User: How does this nanobody sit on its target, the putative alkylphosphonate utilization operon protein PhnA?

Target: MEWAKSGMVDENAPKHVDSNGVELQHGDSVVLIKDLNVKGATFTAKRGTPVRNIRLVHDNHEQIEGKINGQSIVILTQYVKK

Starting nanobody: EVQLVESGGGVVQPGGSLRLSCAASGFTISSYIMYWYRQAAGIERELIATIDSDGFIVYVDSVKGRFTISRDNSENTMYLQMNSLRAEDTGLYYCARPRSRYSSYKYWGQGTLVTVSS

Structure prediction before any mutation:
Amino acid sequence: MEWAKSGMVDENAPKHVDSNGVELQHGDSVVLIKDLNVKGATFTAKRGTPVRNIRLVHDNHEQIEGKINGQSIVILTQYVKK
Amino acid sequence: EVQLVESGGGVVQPGGSLRLSCAASGFTISSYIMYWYRQAAGIERELIATIDSDGFIVYVDSVKGRFTISRDNSENTMYLQMNSLRAEDTGLYYCARPRSRYSSYKYWGQGTLVTVSS
């Protein structure tokens, strides 16, 4: 966990929020709200697929990383709900 | 050059409506995920709605049912219809496009001011 270098400006710092505006944290579980075609893979991650133990992409408040079908993928936070 | 120009802001009473426009140039608006943000004085810019290249639309809970995002590809313009406005909707409204597919950096418009007051 990065110490609060960004916390000293957190009143103005962007946060990772899900499709409903709910703040996301490392380790959260989310659910896909849209079918996602996984780049470089032969499958579509279906709406309703749970994604557990997510990682926040530090330098991009619109992105999380999670594992689906054993593959780590980057997911836009607008496509998930907690 | 990529440009975004918001318009349609103004002063309105609670319960009123406004329609914001985001005129895009330098790119095809339907080829990108597009964002509406708002920012009240002294607080962080808040994402409120998105529309992606597939036409998939997301709203945050605070505006769901009251705001409608749309676009007109022939005019290269995105819209935000805001109904049932409340005092807490007051702020500067921005549209945005990501600079590239996986970047948090965006092209921003200048913003258009919405004031909801009685």

Reply: The model cannot place it with confidence. All structures and binding effects here are predictions; none of these nanobodies has been made or assayed. Numbering runs sequentially along each chain, rather than by an antibody scheme. Each candidate is compared with the parent, the best design so far.

User: What do the nanobody mutations F56K+V58Q do?

Reply: They replace Phe56 and Val58, hydrophobic CDR2 residues with no established partners, with polar ones. Computed binding goes down, so the start remains the parent. Neither design has a reliable pose to explain why.

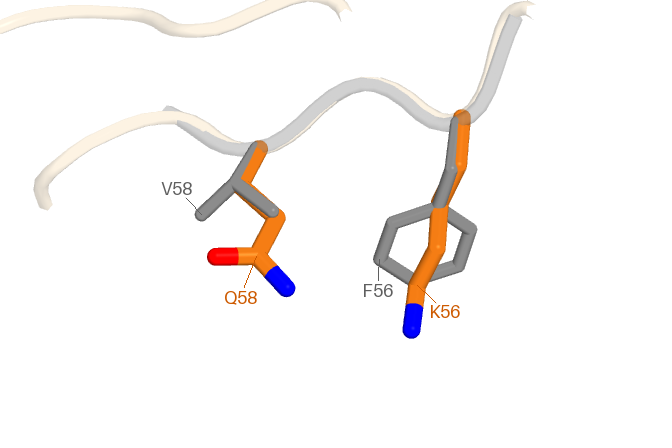
F56K+V58Q, with the parent overlaid on the candidate's pose, shows old side chains in gray and new in orange, with no target residue near enough to appear in blue. The close-ups each come from a single predicted structure, whose polar contacts are dashed; some don't hold up in repeat predictions, and the text doesn't count them.

User: And S100D+S103N?

Reply: These CDR3 serines, also without known partners, become an acid and an amide. The candidate comes out behind in the prediction and is dropped. Its placement is uncertain too, leaving the cause open.

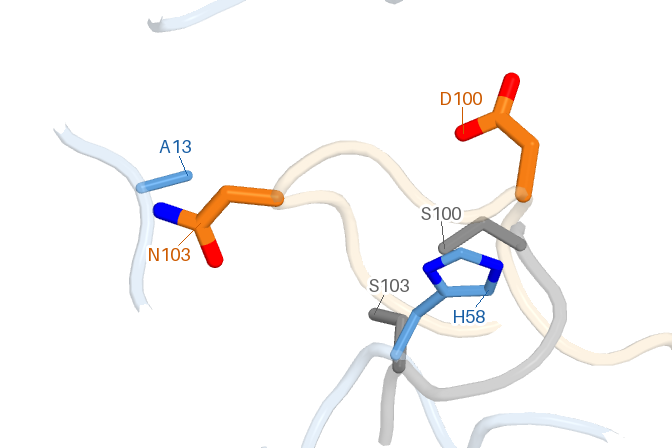
S100D+S103N near target Ala13 and His58, with the parent overlaid on the candidate's pose.

User: What about T50L+V58L?

Reply: Thr50 and Val58 in CDR2, with no assignable contacts, both become leucine. This candidate is far more likely to bind, by the model, and becomes the parent. A defined pose appears, with Leu50 against target Gln78 and Leu58 against target Ser19 and Gln78. The added nonpolar bulk may help seat CDR2, though neither mutation can be credited alone.

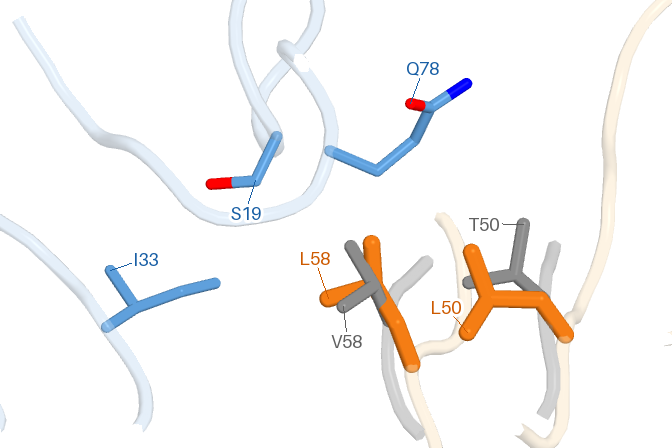
T50L+V58L beside target Ser19, Ile33 and Gln78.

User: How does F56D+S104Y+K106H fare?

Reply: Phe56 rests against target Ile33, Lys34 and Tyr79. In CDR3, Ser104 meets target Asn60 and Glu62, and Lys106 forms a salt bridge with that glutamate. Computed binding falls sharply, and the parent stays. No dependable pose remains, plausibly because aspartate cannot replace an aromatic face and histidine is mostly uncharged.

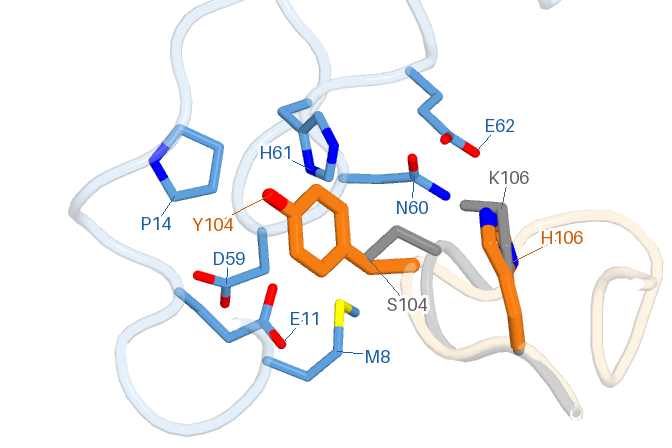
S104Y+K106H, overlaid on the parent's pose, near target Asn60, His61 and Glu62.

User: What happens with S104Y+Y105I?

Reply: Ser104 lies against target Asn60 and Glu62, while neighboring Tyr105 has no consistent partner. The prediction puts this candidate far behind, with no clear placement. Tyrosine may be too bulky at 104, or losing Tyr105 may reshape CDR3.

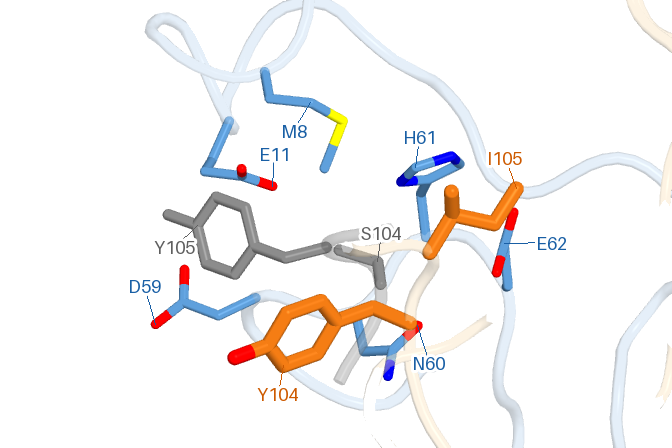
S104Y+Y105I, overlaid on the parent's pose, near target Asn60, His61 and Glu62.

User: And L50D+R101L?

Reply: Leu50 contacts target Gln78, and Arg101 in CDR3 makes a backbone hydrogen bond to target Gln63. By the model, binding becomes much less likely, and the pose is unresolved. Leucine retains the same backbone groups, so burying a charge at 50 is a reasonable suspect, though losing arginine could also matter.

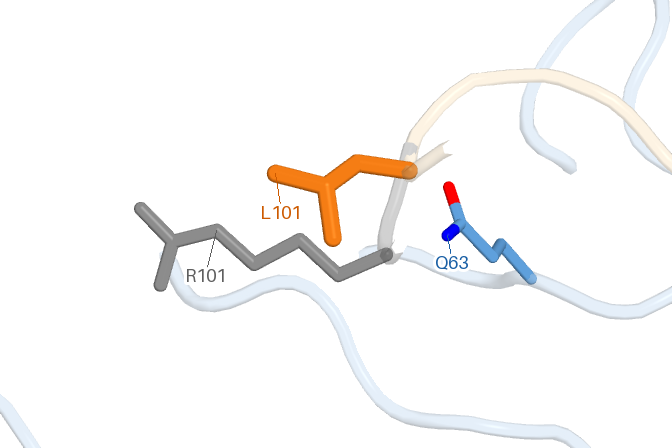
R101L, overlaid on the parent's pose, beside target Gln63.

User: What does Y35Q+L50S do?

Reply: Tyr35 in CDR1 grazes target Glu62, and Leu50 leans on target Gln78. Computed binding drops steeply. The nanobody loses its defined position, perhaps because both smaller side chains leave this part of the interface poorly filled.

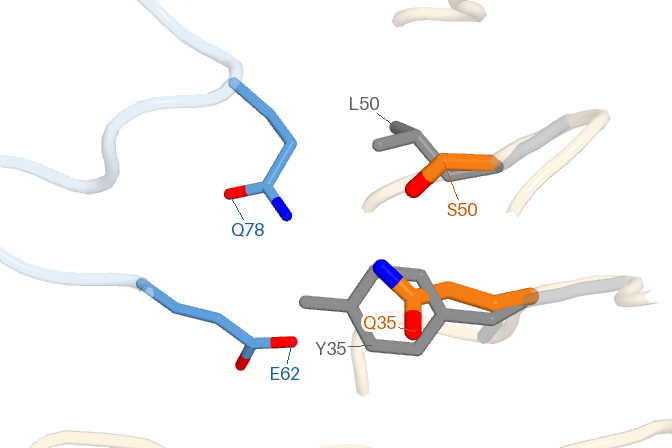
Y35Q+L50S, overlaid on the parent's pose, near target Glu62 and Gln78.

User: How about I33P+S104P?

Reply: The nanobody's Ile33, in CDR1, brushes target Leu76 and Tyr79; its Ser104 meets target Asn60 and Glu62. This pair comes out far behind in the prediction, without a trustworthy pose. Proline restricts the backbone and removes its amide hydrogen, so either loop could be distorted.

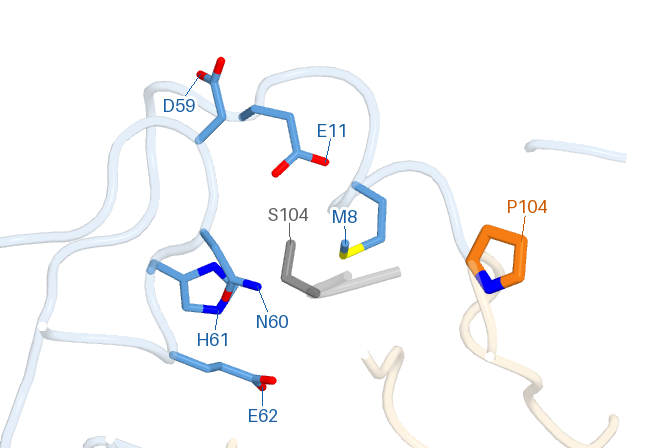
S104P, overlaid on the parent's pose, near target Asp59 through Glu62.

User: And L58V+S104P?

Reply: Leu58, which touches target Ser19 and Gln78, reverts to valine, while Ser104 changes beside target Asn60 and Glu62. The model finds this much less likely to bind and cannot settle its position. Proline at 104 is a recurring suspect, but valine's shorter reach may contribute.

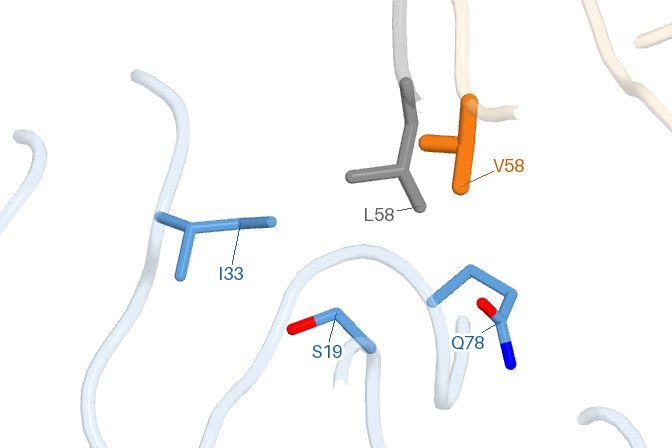
L58V beside target Ser19, Ile33 and Gln78.

User: What comes of D54T+S103V+Y105E?

Reply: Asp54 in CDR2 forms a salt bridge with target Lys34. Ser103 only skims target Asn60, and Tyr105 has no regular contact. Computed binding goes far down, and the pose becomes uncertain. Neutral threonine cannot preserve the charge pair, a plausible cost that cannot be separated from the CDR3 changes.

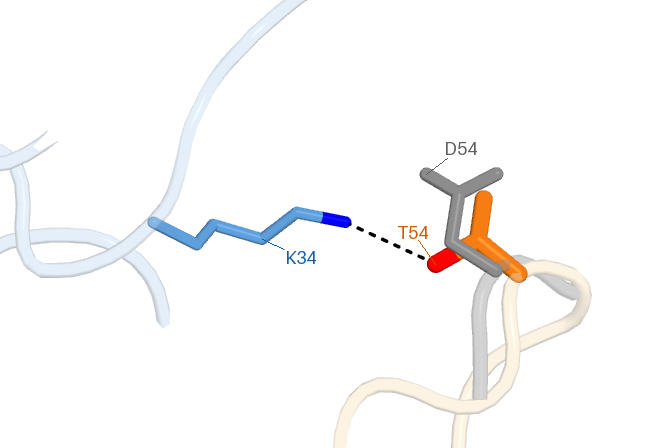
D54T beside target Lys34.

User: What about I33N+F56R+K106N?

Reply: Nanobody Ile33 lightly touches target Leu76 and Tyr79, Phe56 covers target Ile33, Lys34 and Tyr79, and Lys106 pairs with target Glu62. The candidate lands far behind in the prediction, with no firm placement. Arginine may repel target Lys34, while the asparagines give up nonpolar surface and a salt bridge.

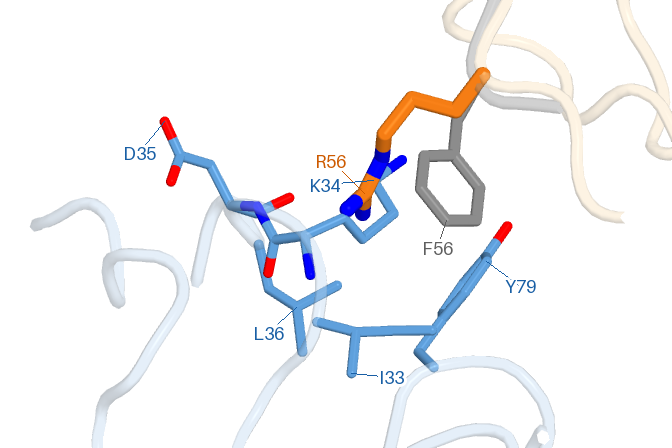
F56R, overlaid on the parent's pose, near target Ile33, Lys34 and Tyr79.

User: How does S31E+P98R fare?

Reply: Neither Ser31 in CDR1 nor Pro98 in CDR3 touches the target consistently. Computed binding goes up, and both mutations join the leucines in a new parent. Glu31 has no steady partner either, and Arg98 just reaches target Glu62 and Leu76. Elsewhere, Tyr35 now rests against target Gln78 and hydrogen-bonds to it, while Leu58 loses touch with that glutamine. Replacing proline may let the interface adjust, and a positive charge may suit target Glu62, but neither mutation is isolated.

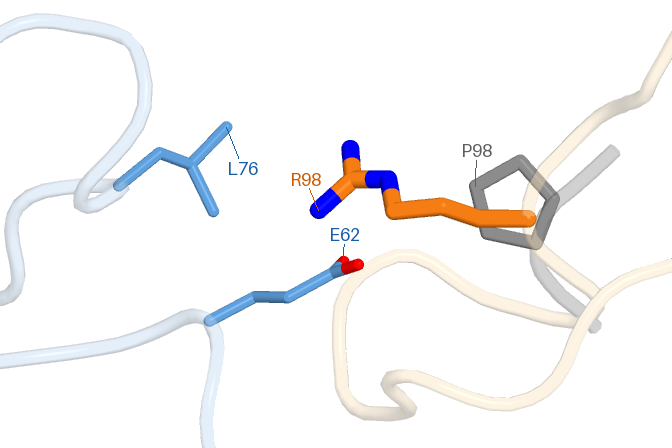
P98R beside target Glu62 and Leu76.

User: What does L50V+D52Q do to this parent?

Reply: Leu50 contacts target Gln78. Asp52, also in CDR2, makes a salt bridge with target Lys34 and a hydrogen bond to target Tyr79. Binding is far less likely, by the model, and no convincing pose emerges. Glutamine is longer and neutral, so it probably disrupts that arrangement; valine may also fit poorly.

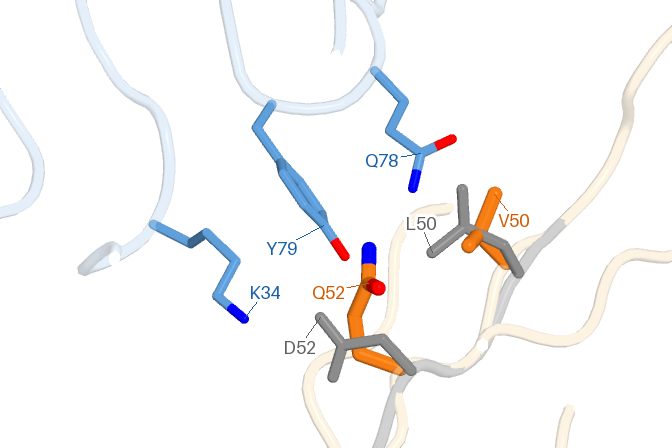
L50V+D52Q, overlaid on the parent's pose, near target Lys34, Gln78 and Tyr79.

User: And D52Y+Y102W?

Reply: Asp52 links target Lys34 and Tyr79, while Tyr102 in CDR3 has a backbone hydrogen bond to target Asn60. The prediction leaves this candidate far behind, its position unclear. Losing the acid is again a likely cost, and either larger side chain could crowd the interface.

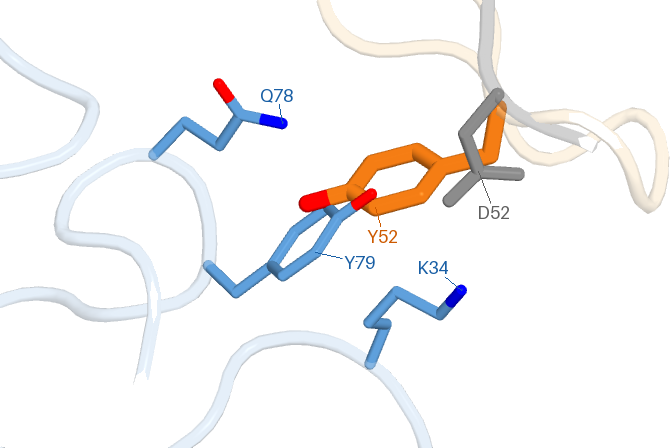
D52Y, overlaid on the parent's pose, near target Lys34, Gln78 and Tyr79.

User: What happens with L50A+R101D+Y102E?

Reply: Leu50 meets target Gln78, Arg101 now only grazes target Gln63, and Tyr102 has its backbone bond to target Asn60. Computed binding plunges, with no reliable pose. A more acidic CDR3 may be repelled by target Asp59 and Glu62, and alanine offers target Gln78 little surface.

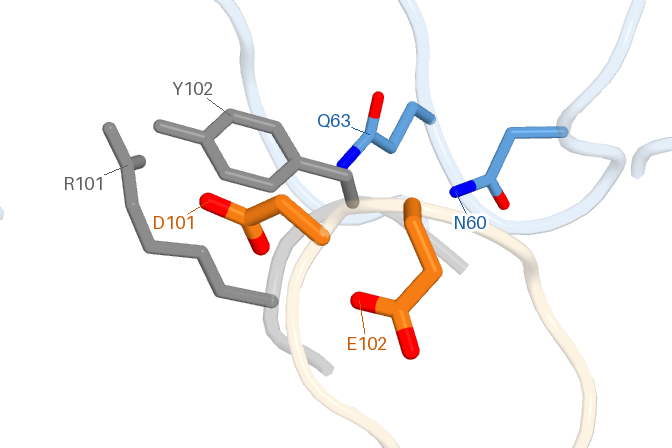
R101D+Y102E, overlaid on the parent's pose, near target Asn60 and Gln63.

User: How about Y35W+D54R?

Reply: Tyr35 hydrogen-bonds to target Gln78, and Asp54 pairs with target Lys34. The model makes this candidate much less likely to bind and leaves its placement unresolved. Tryptophan lacks tyrosine's hydroxyl, and arginine puts a positive charge near the lysine; either could be responsible.

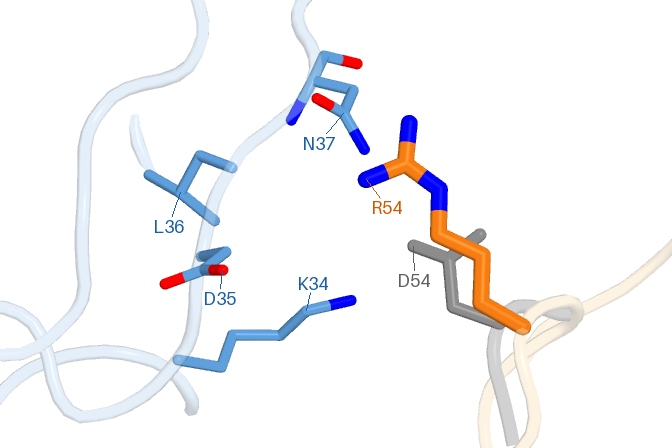
D54R, overlaid on the parent's pose, near target Lys34 through Asn37.

User: What does L50N+L58A do?

Reply: Leu50 sits against target Gln78 and Leu58 against target Ser19. Computed binding goes down heavily, and the pose is no longer secure. Alanine may be too small here, and asparagine, although able to hydrogen-bond, may have an unsuitable shape.

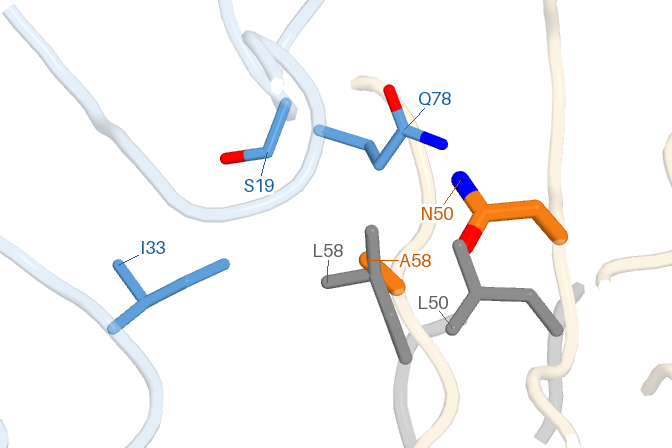
L50N+L58A beside target Ser19, Ile33 and Gln78.

User: And Y35I+S104A?

Reply: Tyr35 hydrogen-bonds to target Gln78. In this parent, Ser104 hydrogen-bonds to target His61 and nestles against it and Glu62. The pair falls far behind in the prediction, with no settled pose. Both mutations remove a hydroxyl, suggesting that at least one of these polar contacts matters.

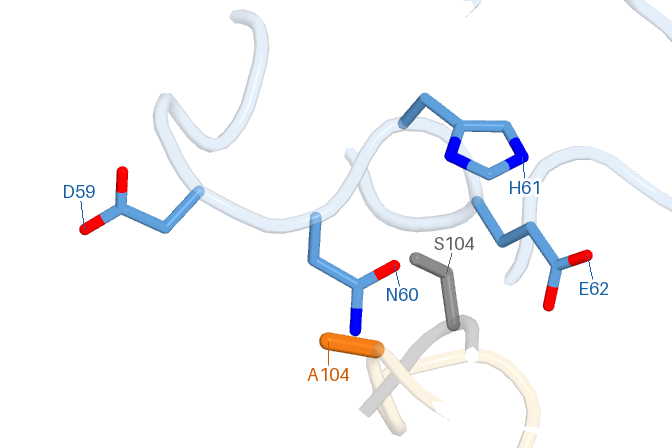
S104A, overlaid on the parent's pose, near target Asp59 through Glu62.

User: What about I29F+L50T+L58T?

Reply: Ile29 in CDR1 has no consistent partner, while Leu50 and Leu58 touch target Gln78 and Ser19, respectively. This candidate comes out ahead in the prediction and becomes the parent. Thr50 hydrogen-bonds to target Gln78, Thr58 keeps the contact with target Ser19, and Phe29 has no lasting contact. Nanobody Ile33 now lies against target Gln78, where Tyr35 retains only its hydrogen bond. In the framework, Val60 gains contact with target Asn20, and Asp61 bonds to it backbone to backbone.

The smaller threonines may permit closer seating, or Phe29 may act indirectly. Since the starting design also has Thr50, its value probably depends on the surrounding residues.

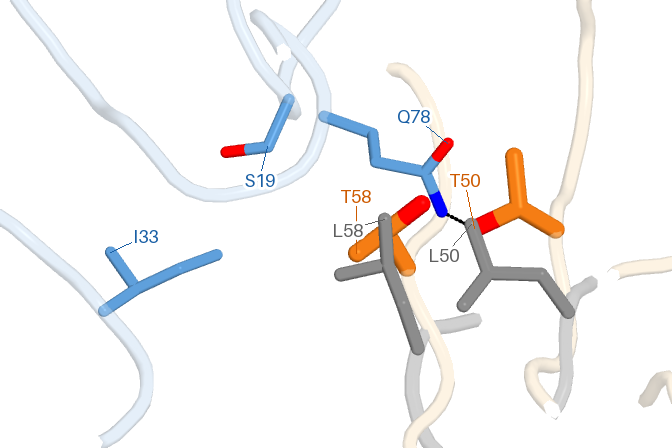
L50T+L58T beside target Ser19, Ile33 and Gln78.

User: Which design is best overall, and what does this target want?

Reply: The best is that last candidate: EVQLVESGGGVVQPGGSLRLSCAASGFTFSEYIMYWYRQAAGIERELIATIDSDGFITYVDSVKGRFTISRDNSENTMYLQMNSLRAEDTGLYYCARRRSRYSSYKYWGQGTLVTVSS

It differs from the start by I29F+S31E+V58T+P98R and is far more likely to bind, by the model, with moderate confidence in the interface.

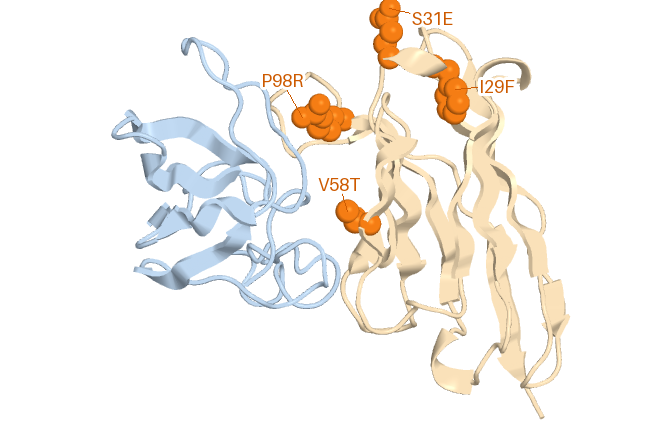
The final complex, with the target pale blue, the nanobody pale orange and the side chains of I29F+S31E+V58T+P98R as orange spheres.

The predictions favor acids at nanobody positions 52 and 54 facing target Lys34, with Asp52 also bonding to target Tyr79, and an aromatic Phe56 covering target Ile33, Lys34 and Tyr79. Around target Gln78, they favor hydrogen bonds from Tyr35 and Thr50 and nonpolar contact from nanobody Ile33. Leucine also serves at 50 and 58 in earlier parents. Thr58 and framework residues Val60, Asp61 and Lys64 meet the target loop from Ser19 to Gly21.

In CDR3, they favor Tyr102's backbone bond to target Asn60, a small polar Ser104 against target Asn60 through Glu62, and a positive Lys106 opposite that glutamate.

They disfavor candidates that remove those salt bridges, replace Tyr35, put a charge at 50 or 56, make CDR3 more acidic, or place tyrosine, proline or alanine at 104. Every candidate combines mutations, so each preference for a single position remains an inference.